Tuning a nanobody against a Clostridium DUF1659 protein

The surface this nanobody covered on its target, a DUF1659 domain-containing protein from Clostridium, ran from the edge of a strand, through a loop rich in small and polar residues, and onto the largely hydrophobic face of a helix.

Target sequence: MPAETSLVSKSLILEIENGTKSSGEILYRKKTFSGLNPNATPEDLLVVAKAIKAVLADNTGRFLESDLSELIEV

Starting nanobody: QVQLQESGGGLVQAGGSLRLSCAVSGIISSLAVMYWYRQAPGKQRELVAIILGGGDTVYADSAKGRFTISRDNTKNTVYLQMDNLKPEDTAVYYCNALYLRTNYWGQGTQVTVSS

In silico complex, binder last:
């Protein structure tokens, strides 16, 4: 049975520094930016993430992509 | 071919307001990330505000609470509402779009804030 995916949404997630444990481990919270171009390449997403990082002046951790796709029987 | 054209700059007294417009000509998705930058004489160009395709916005600390970026996709226009202007806001303001791995820049509009 053939099936396909259809991208519903693409979001960018930045990990933002949110304190430290007593061990010295850095804690992160996640900030989500929704409604990105579903055709954006990883390179495009990194440009956006770095621009956001630059204006926030916050220390950041990882840059993450979150995609939601519909499964469709075709 | 995409082209950006800024307008709305001018001379204004401190405490005043201006609304900048960035008209986009050519084919660009409503999902394009749009930016406002500014550059004061002798200074590096700095990012002021970002609007993502979904409408999420991000502001530099210097703009937060005073500037508002918005877009009207039916007019293919991005705006920067600047309130409570200060002399240090004096700069050439540029709009910028990232679309399909290409950065597009306008030619800029001068904003001058007198004390």
């Amino acid at each position: 049975m053939p099936a396909e995916t259809s991208l519903v949404s693409k979001s960018l997630i930045l990990e933002i520094e949110n304190g430290t444990k007593s061990s010295g481990e850095i804690l992160y919270r996640k900030k989500t930016f929704s409604g990105l171009n579903p055709n954006a390449t990883p390179e495009d997403l990194l440009v956006v993430a770095k621009a956001i990082k630059a204006v926030l002046a916050d220390n950041t951790g990882r840059f993450l992509e979150s995609d939601l796709s519909e499964l469709i029987e075709v | 071919q995409v082209q950006l054209q800024e307008s709305g700059g001018g001379l204004v007294q401190a405490g005043g307001s201006l609304r900048l417009s960035c008209a986009v000509s050519g084919i660009i998705s409503s999902l394009a990330v749009m930016y406002w930058y500014r550059q004061a004489p002798g200074k590096q160009r700095e990012l002021v505000a970002i609007i993502l395709g979904g409408g999420d916005t991000v502001y530099a600390d210097s703009a937060k609470g005073r500037f508002t970026i918005s877009r009207d996709n039916t007019k293919n226009t991005v705006y920067l509402q600047m309130d409570n202007l200060k002399p240090e806001d004096t700069a050439v303001y540029y709009c910028n779009a990232l679309y399909l791995r290409t950065n597009y820049w306008g030619q800029g509009t001068q904003v001058t804030v007198s004390s």

The structures and effects described here are all predictions from a model, and none has been checked by experiment. Residues are numbered sequentially along each chain, with no antibody numbering scheme, and every mutation was in the nanobody. Each design was built on and compared with the reference, meaning the best design up to that point, beginning with the starting nanobody.

1. The first design changed L to F at position 98 in CDR3, where the leucine had rested on V47 of the target helix. The variant was predicted to bind more strongly and became the reference. F98 reached target D44 as well as V47, and the nanobody's L100 met target N39, although its G54 lost a backbone hydrogen bond to target G35. The larger ring probably covered more of the helix.

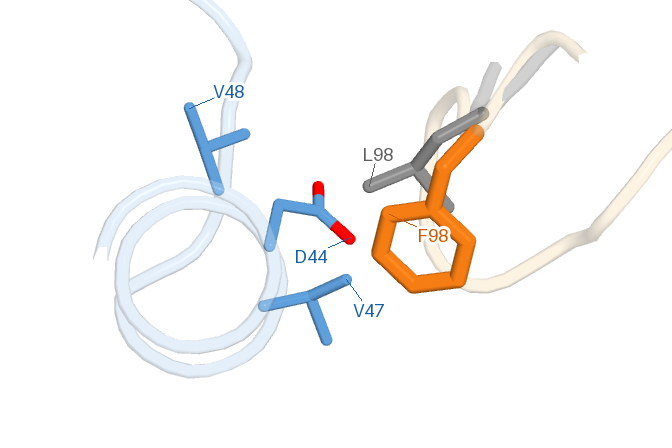
L to F at position 98 near target D44, V47 and V48, with the old side chain gray, the new one orange and target residues blue. These views use one predicted model apiece and draw its polar contacts as dashes; the text counts only contacts that most of the models share.

2. In CDR2, D56 lay against target F33 and hydrogen-bonded to the backbone of target S34. Once D to Y at position 56 was introduced, the nanobody became a far weaker binder in the model. No reliable pose emerged. A bulky ring was presumably a poor substitute for a short polar group at the strand edge.

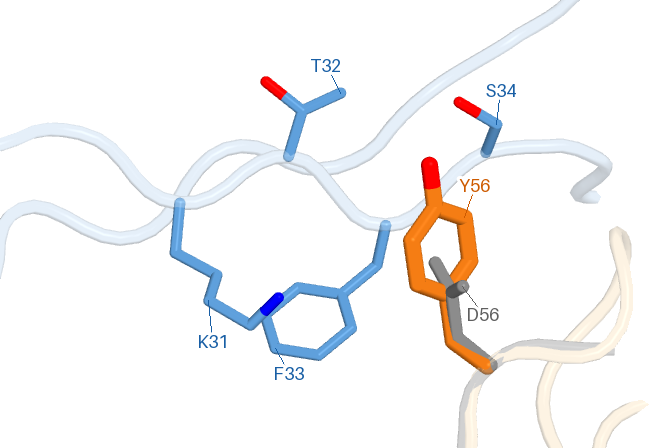
D to Y at position 56, overlaid on the earlier design's pose, with target K31, T32, F33 and S34.

3. Next came N to Q at position 103, a CDR3 site with no consistent target contact. The predicted affinity exceeded that of the reference, and the mutation was kept. The longer Q103 only grazed target V47, while the nanobody's G54 lost a backbone hydrogen bond to target S34, so the contacts did not explain the gain.

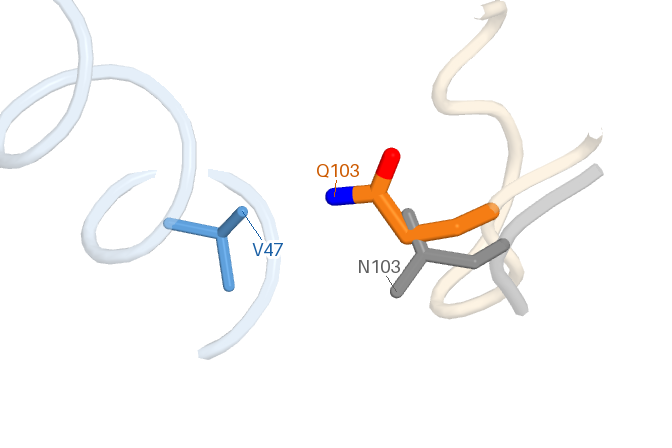
N to Q at position 103, with target V47.

4. This design combined Y to R at position 35 in CDR1 with Y to L at position 99 in CDR3. Y35 had sat against target A51, and Y99 had brushed target N37. The computed outcome was a large loss of binding, with no dependable pose. A charge beside the hydrophobic helix face may have been costly, but the two mutations could not be separated.

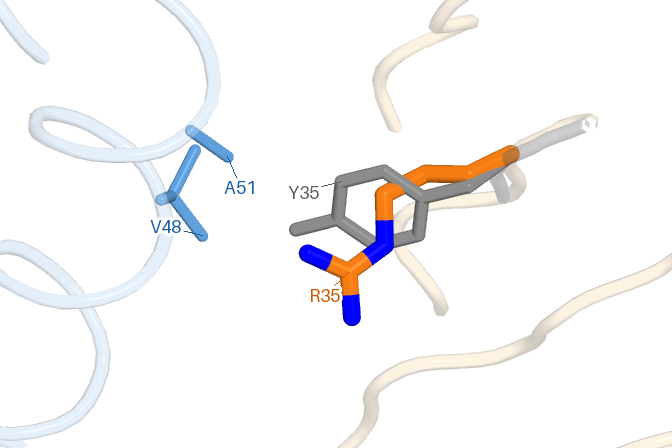
Y to R at position 35, with target V48 and A51.

5. L52 in CDR2 leaned on target F33 and L36. Following L to P at position 52, the modelled complex was about equally stable, and the reference stood. Proline kept F33 but gave up L36. Elsewhere, the nanobody's G54 bonded to the backbone of target S34, and its L31 and L100 added contacts with the target loop, which perhaps compensated.

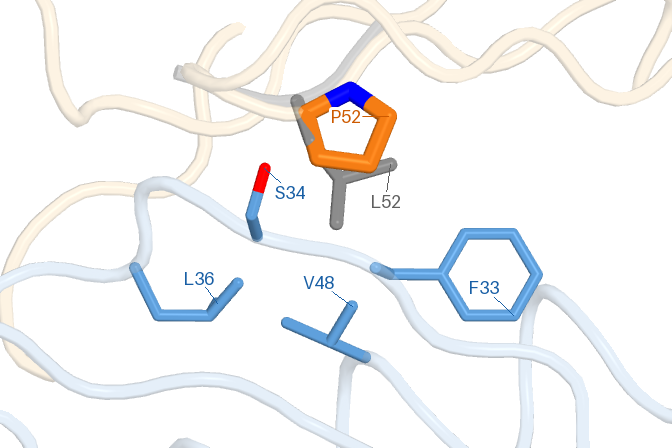
L to P at position 52, with target F33, S34, L36 and V48.

6. The mutation Y to W at position 59 replaced a CDR2 residue that only skimmed target V55. This variant was expected to bind more weakly than the reference. Tryptophan made the same marginal contact, and the nanobody's V58 picked up target L56. Neither observation accounted for the loss.

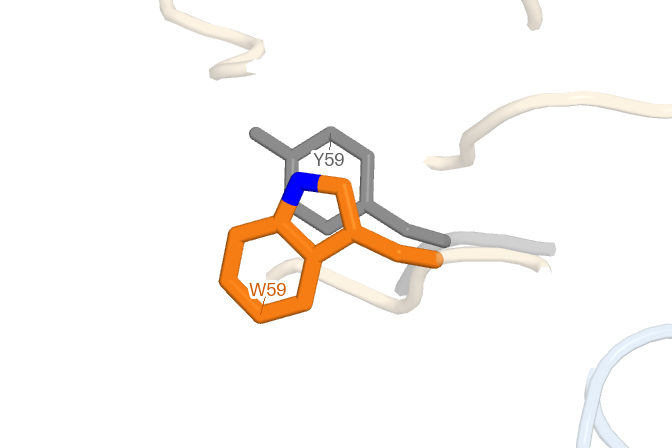
Y to W at position 59, with no target residue near enough to be drawn.

7. D to N at position 56 swapped the carboxylate beside target F33 and S34 for an amide. With it in place, the nanobody became a weaker predicted binder. N56 retained both the contact with F33 and the hydrogen bond to the S34 backbone. Since the shape hardly changed, the negative charge may have mattered, perhaps by strengthening that bond.

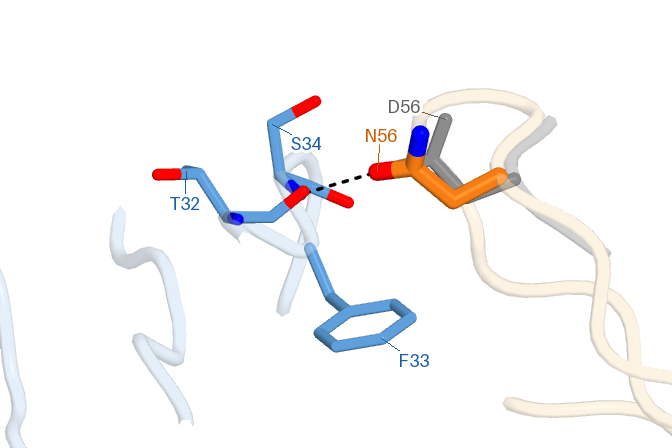
D to N at position 56, with target T32, F33 and S34.

8. In CDR1, L to G at position 31 removed a side chain that lay across target L36, N37 and P38. The modelled affinity roughly equalled that of the reference, which stayed in place. Glycine made only faint contact with the loop, but hydrogen bonds appeared from the nanobody's S29 to target N37 and from its G54 to target S34. These may have offset the lost packing.

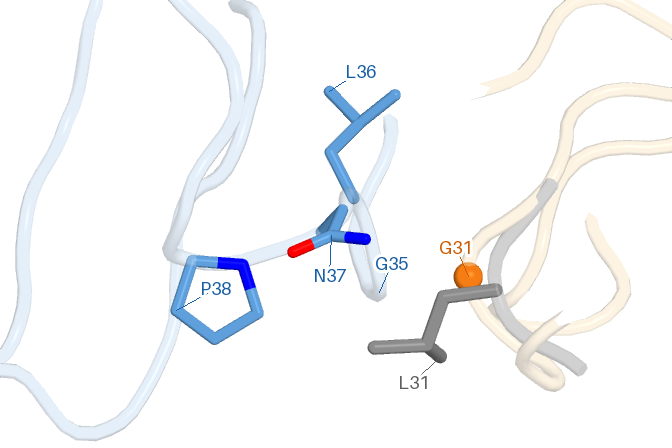
L to G at position 31, with target G35, L36, N37 and P38.

9. Here L to R at position 31 was paired with R to I at position 101 in CDR3. L31 had covered target L36 to P38, and the backbone of R101 had hydrogen-bonded to target D44. The predicted outcome was a loss of binding. R31 traded the packing for a backbone hydrogen bond to target N37, while I101 kept the bond to D44. Removing a positive charge near that aspartate could have hurt, though either mutation might have been responsible.

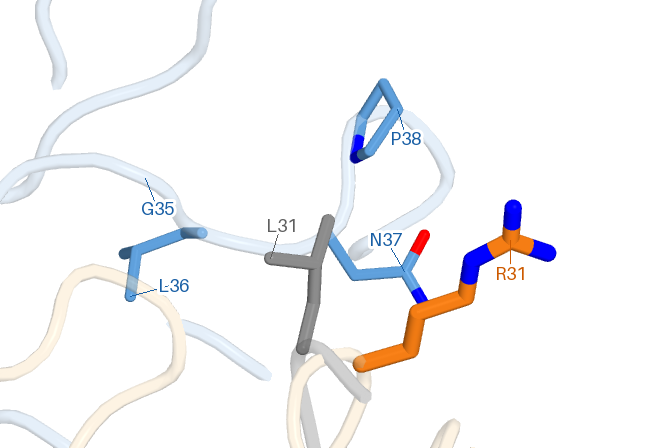
L to R at position 31, with target G35, L36, N37 and P38.

10. This design joined I to T at position 28 in CDR1 with L to F at position 52. I28 had no lasting target contact, and L52 touched target F33 and L36. Following both mutations, the computed complex was much more stable, and it became the reference. T28 also stayed off the target, while F52 spanned target F33, L36, V48 and I52. The nanobody's L31, G54 and D56 gained hydrogen bonds to target N37 or S34, though its Y35 and I50 eased away from target A51. The fuller packing looked helpful, but this design alone could not assign the credit.

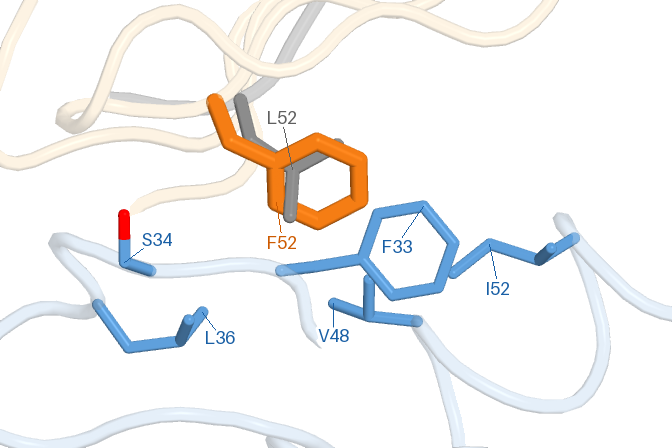
L to F at position 52, with target F33, S34, L36, V48 and I52.

11. In CDR3, L to F at position 100 enlarged a residue nestled against target N37 and N39. The variant was predicted to bind far more weakly. F100 held only N39, and the nanobody's L31 lost its backbone bond to N37. The rigid ring probably fitted this polar loop poorly and disturbed the neighboring contact.

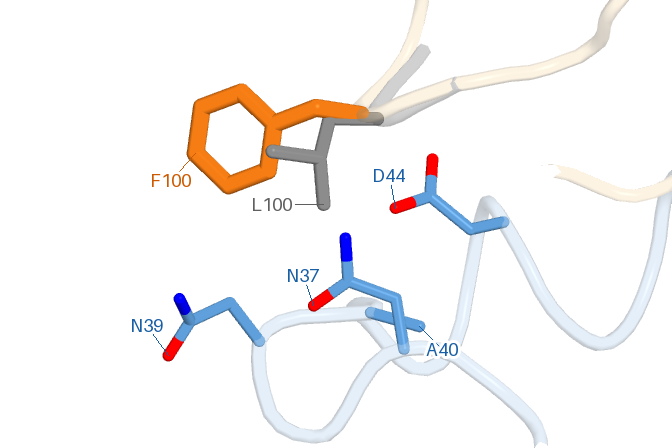
L to F at position 100, with target N37, N39, A40 and D44.

12. F to L at position 52 took away the ring touching target F33, L36, V48 and I52, leaving T28 in place. Once it was introduced, the nanobody was neither appreciably tighter nor weaker in the model, so the reference kept F52. Leucine lost V48, but the nanobody's Y35 and I50 returned to target A51 and its V58 to target V55. This suggested that T28 had supplied much of the earlier gain, perhaps through the conformation of CDR1, since it had no steady target contact.

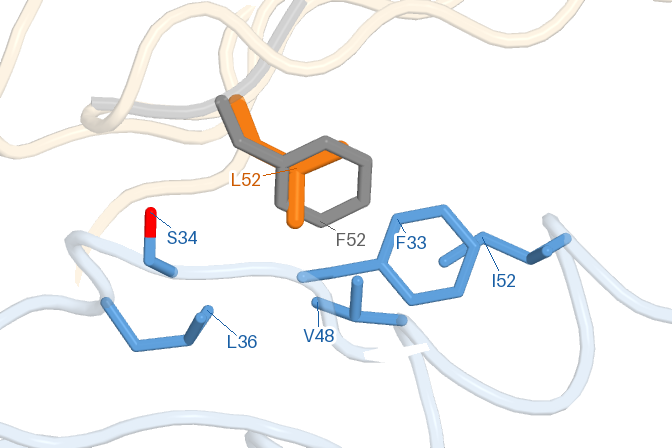
F to L at position 52, with target F33, S34, L36, V48 and I52.

13. G to N at position 53 added a side chain where CDR2 passed lightly over target S34 and G35. The predicted affinity trailed that of the reference by a wide margin, and the pose was uncertain. Glycine may have been needed for the close approach, or for a backbone turn that other residues adopt poorly.

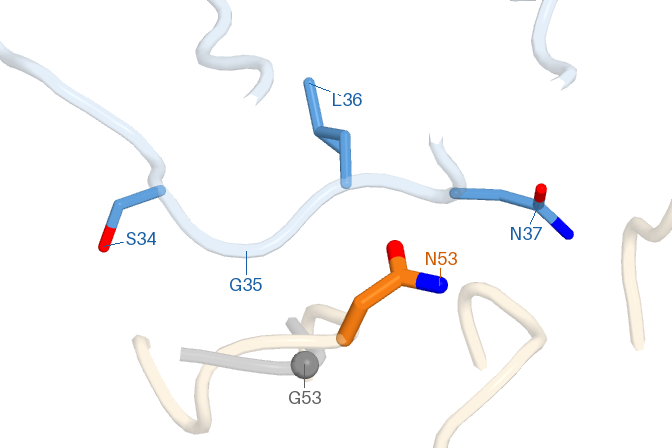
G to N at position 53, with target S34, G35, L36 and N37.

14. Y35 now made only glancing contact with target V48 and A51. The modelled outcome of Y to V at position 35 was a large loss of binding. Valine made no sustained contact with the target. Despite its light touch, the tyrosine may have filled space beside the helix or supported neighboring nanobody residues.

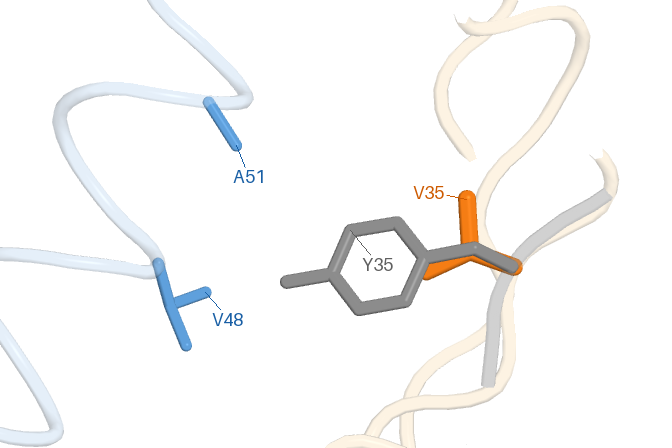
Y to V at position 35, with target V48 and A51.

15. By this stage, L31 met target N37 through a backbone hydrogen bond. Following L to M at position 31, the complex was predicted to be about as stable, and the reference was unchanged. Methionine kept the bond and settled against target N37 and P38. Together with the glycine result, this implied that side-chain packing here counted for little.

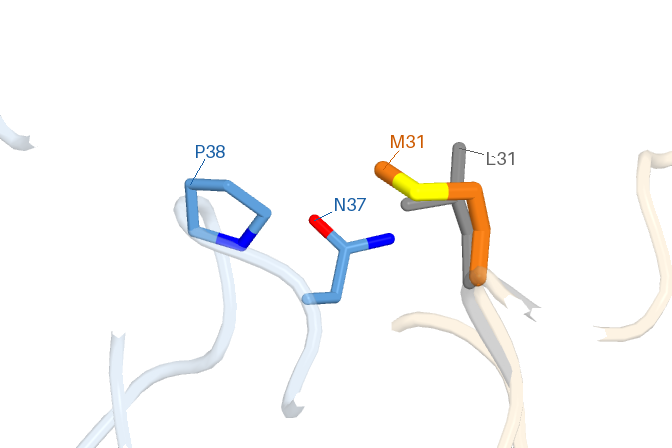
L to M at position 31, with target N37 and P38.

16. This design made both L to W at position 31 and G to A at position 53. The L31 backbone had bonded to target N37, and G53 had grazed target S34 and G35. The variant was expected to bind far more weakly. W31 lay on target L36 to P38 without that bond, A53 pressed on target G35, and the nanobody's D56 lost a hydrogen bond to target S34. Given the asparagine result, alanine was a plausible cause, although tryptophan could have contributed.

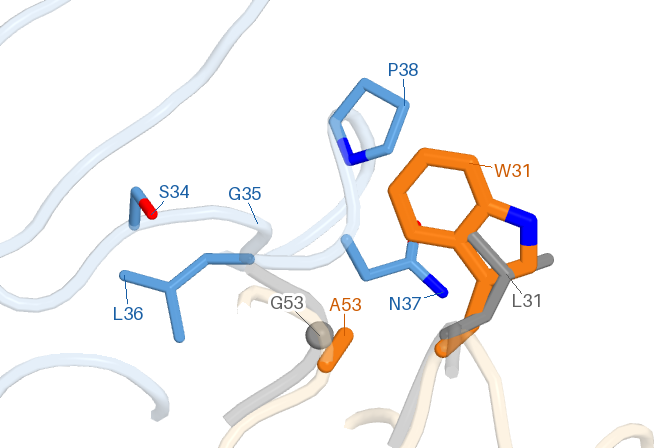
L to W at position 31 and G to A at position 53, with target S34 through P38.

17. R to K at position 101 altered the residue whose backbone bonded to target D44. With lysine introduced, the nanobody was computed to bind about as tightly, and the reference kept arginine. K101 preserved that bond and added another to target T41. Retaining both the backbone contact and the positive charge probably made the two interchangeable.

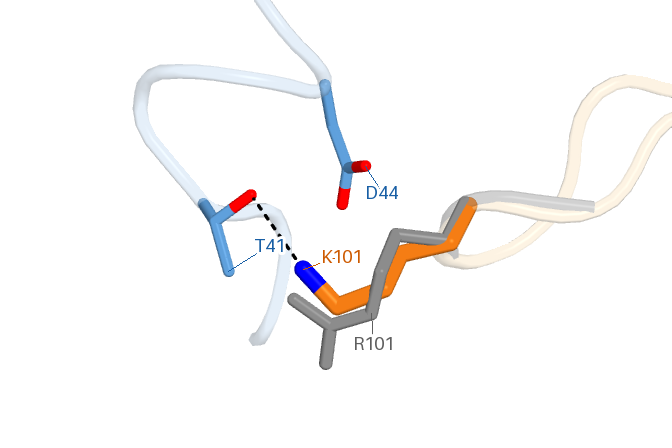
R to K at position 101, with target T41 and D44.

18. V to I at position 33 in CDR1 accompanied F to L at position 52. V33 had rested on target V48, and F52 on target F33, L36, V48 and I52. The predicted affinity fell below that of the reference. I33 still met V48 while L52 did not, and among other shifts the nanobody's D56 lost a bond to target S34 and its L100 left target N37. Because L52 alone had been neutral, isoleucine was the likelier cause, possibly through crowding.

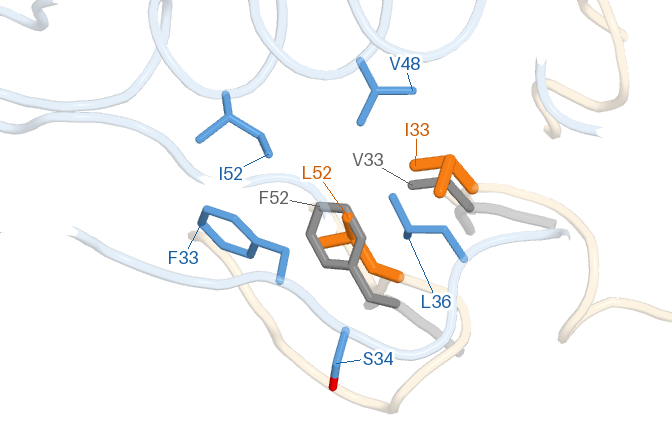
V to I at position 33 and F to L at position 52, with target F33, S34, L36, V48 and I52.

19. G to S at position 53 placed a small polar side chain where glycine had skirted target S34 and G35. The computed outcome was a large loss of binding, and no convincing pose was found. Even serine apparently did not fit, consistent with a need for glycine's size or flexibility.

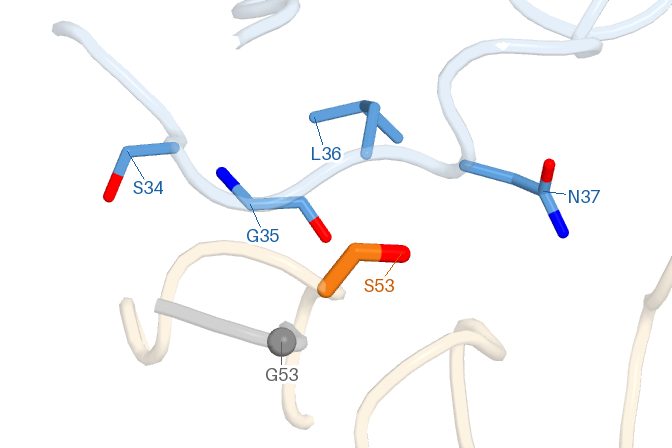
G to S at position 53, overlaid on the earlier design's pose, with target S34, G35, L36 and N37.

The best design overall was design 10, which carried T28, F52, F98 and Q103. It was predicted to bind far better than the starting nanobody, with a confidently modelled interface.

Final nanobody: QVQLQESGGGLVQAGGSLRLSCAVSGITSSLAVMYWYRQAPGKQRELVAIIFGGGDTVYADSAKGRFTISRDNTKNTVYLQMDNLKPEDTAVYYCNAFYLRTQYWGQGTQVTVSS

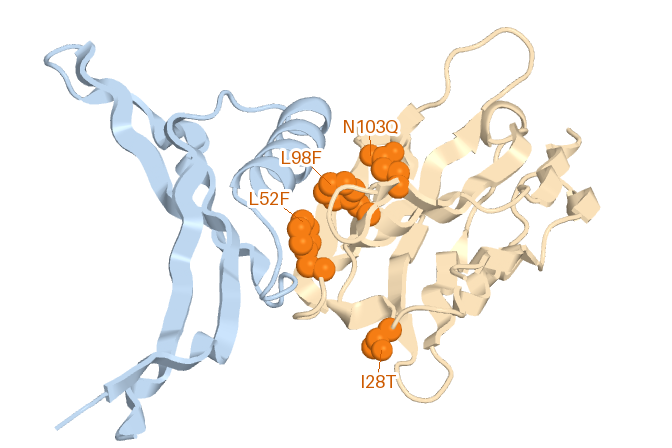
The whole final complex, with the target pale blue, the nanobody pale orange and side chains that differ from the start as orange spheres.

For this target, the predictions favored hydrophobic cover over the helix and adjoining strand. The nanobody's F98 lay on target D44, V47 and V48, and its V33 on V48. Its L47, I50 and V58 shared target F33, A51, I52 and V55, while position 52 accepted phenylalanine or leucine about equally. Tyrosine was preferred at 35 and 59.

Along the target's strand edge and loop, the predictions favored a close fit with hydrogen bonds: glycine at nanobody position 53, the G54 backbone and an aspartate at 56 facing target S34, and leucine at 100 against target N37 and N39. Positions 31 and 101 bonded through their backbones and allowed some variety, with arginine or lysine suiting 101. T28 and Q103 were also favored, for reasons the contacts left open. The changes to avoid, according to the model, were any side chain at 53, loss of the aspartate at 56, a ring at 100, a small residue at 35 and probably extra bulk at 33.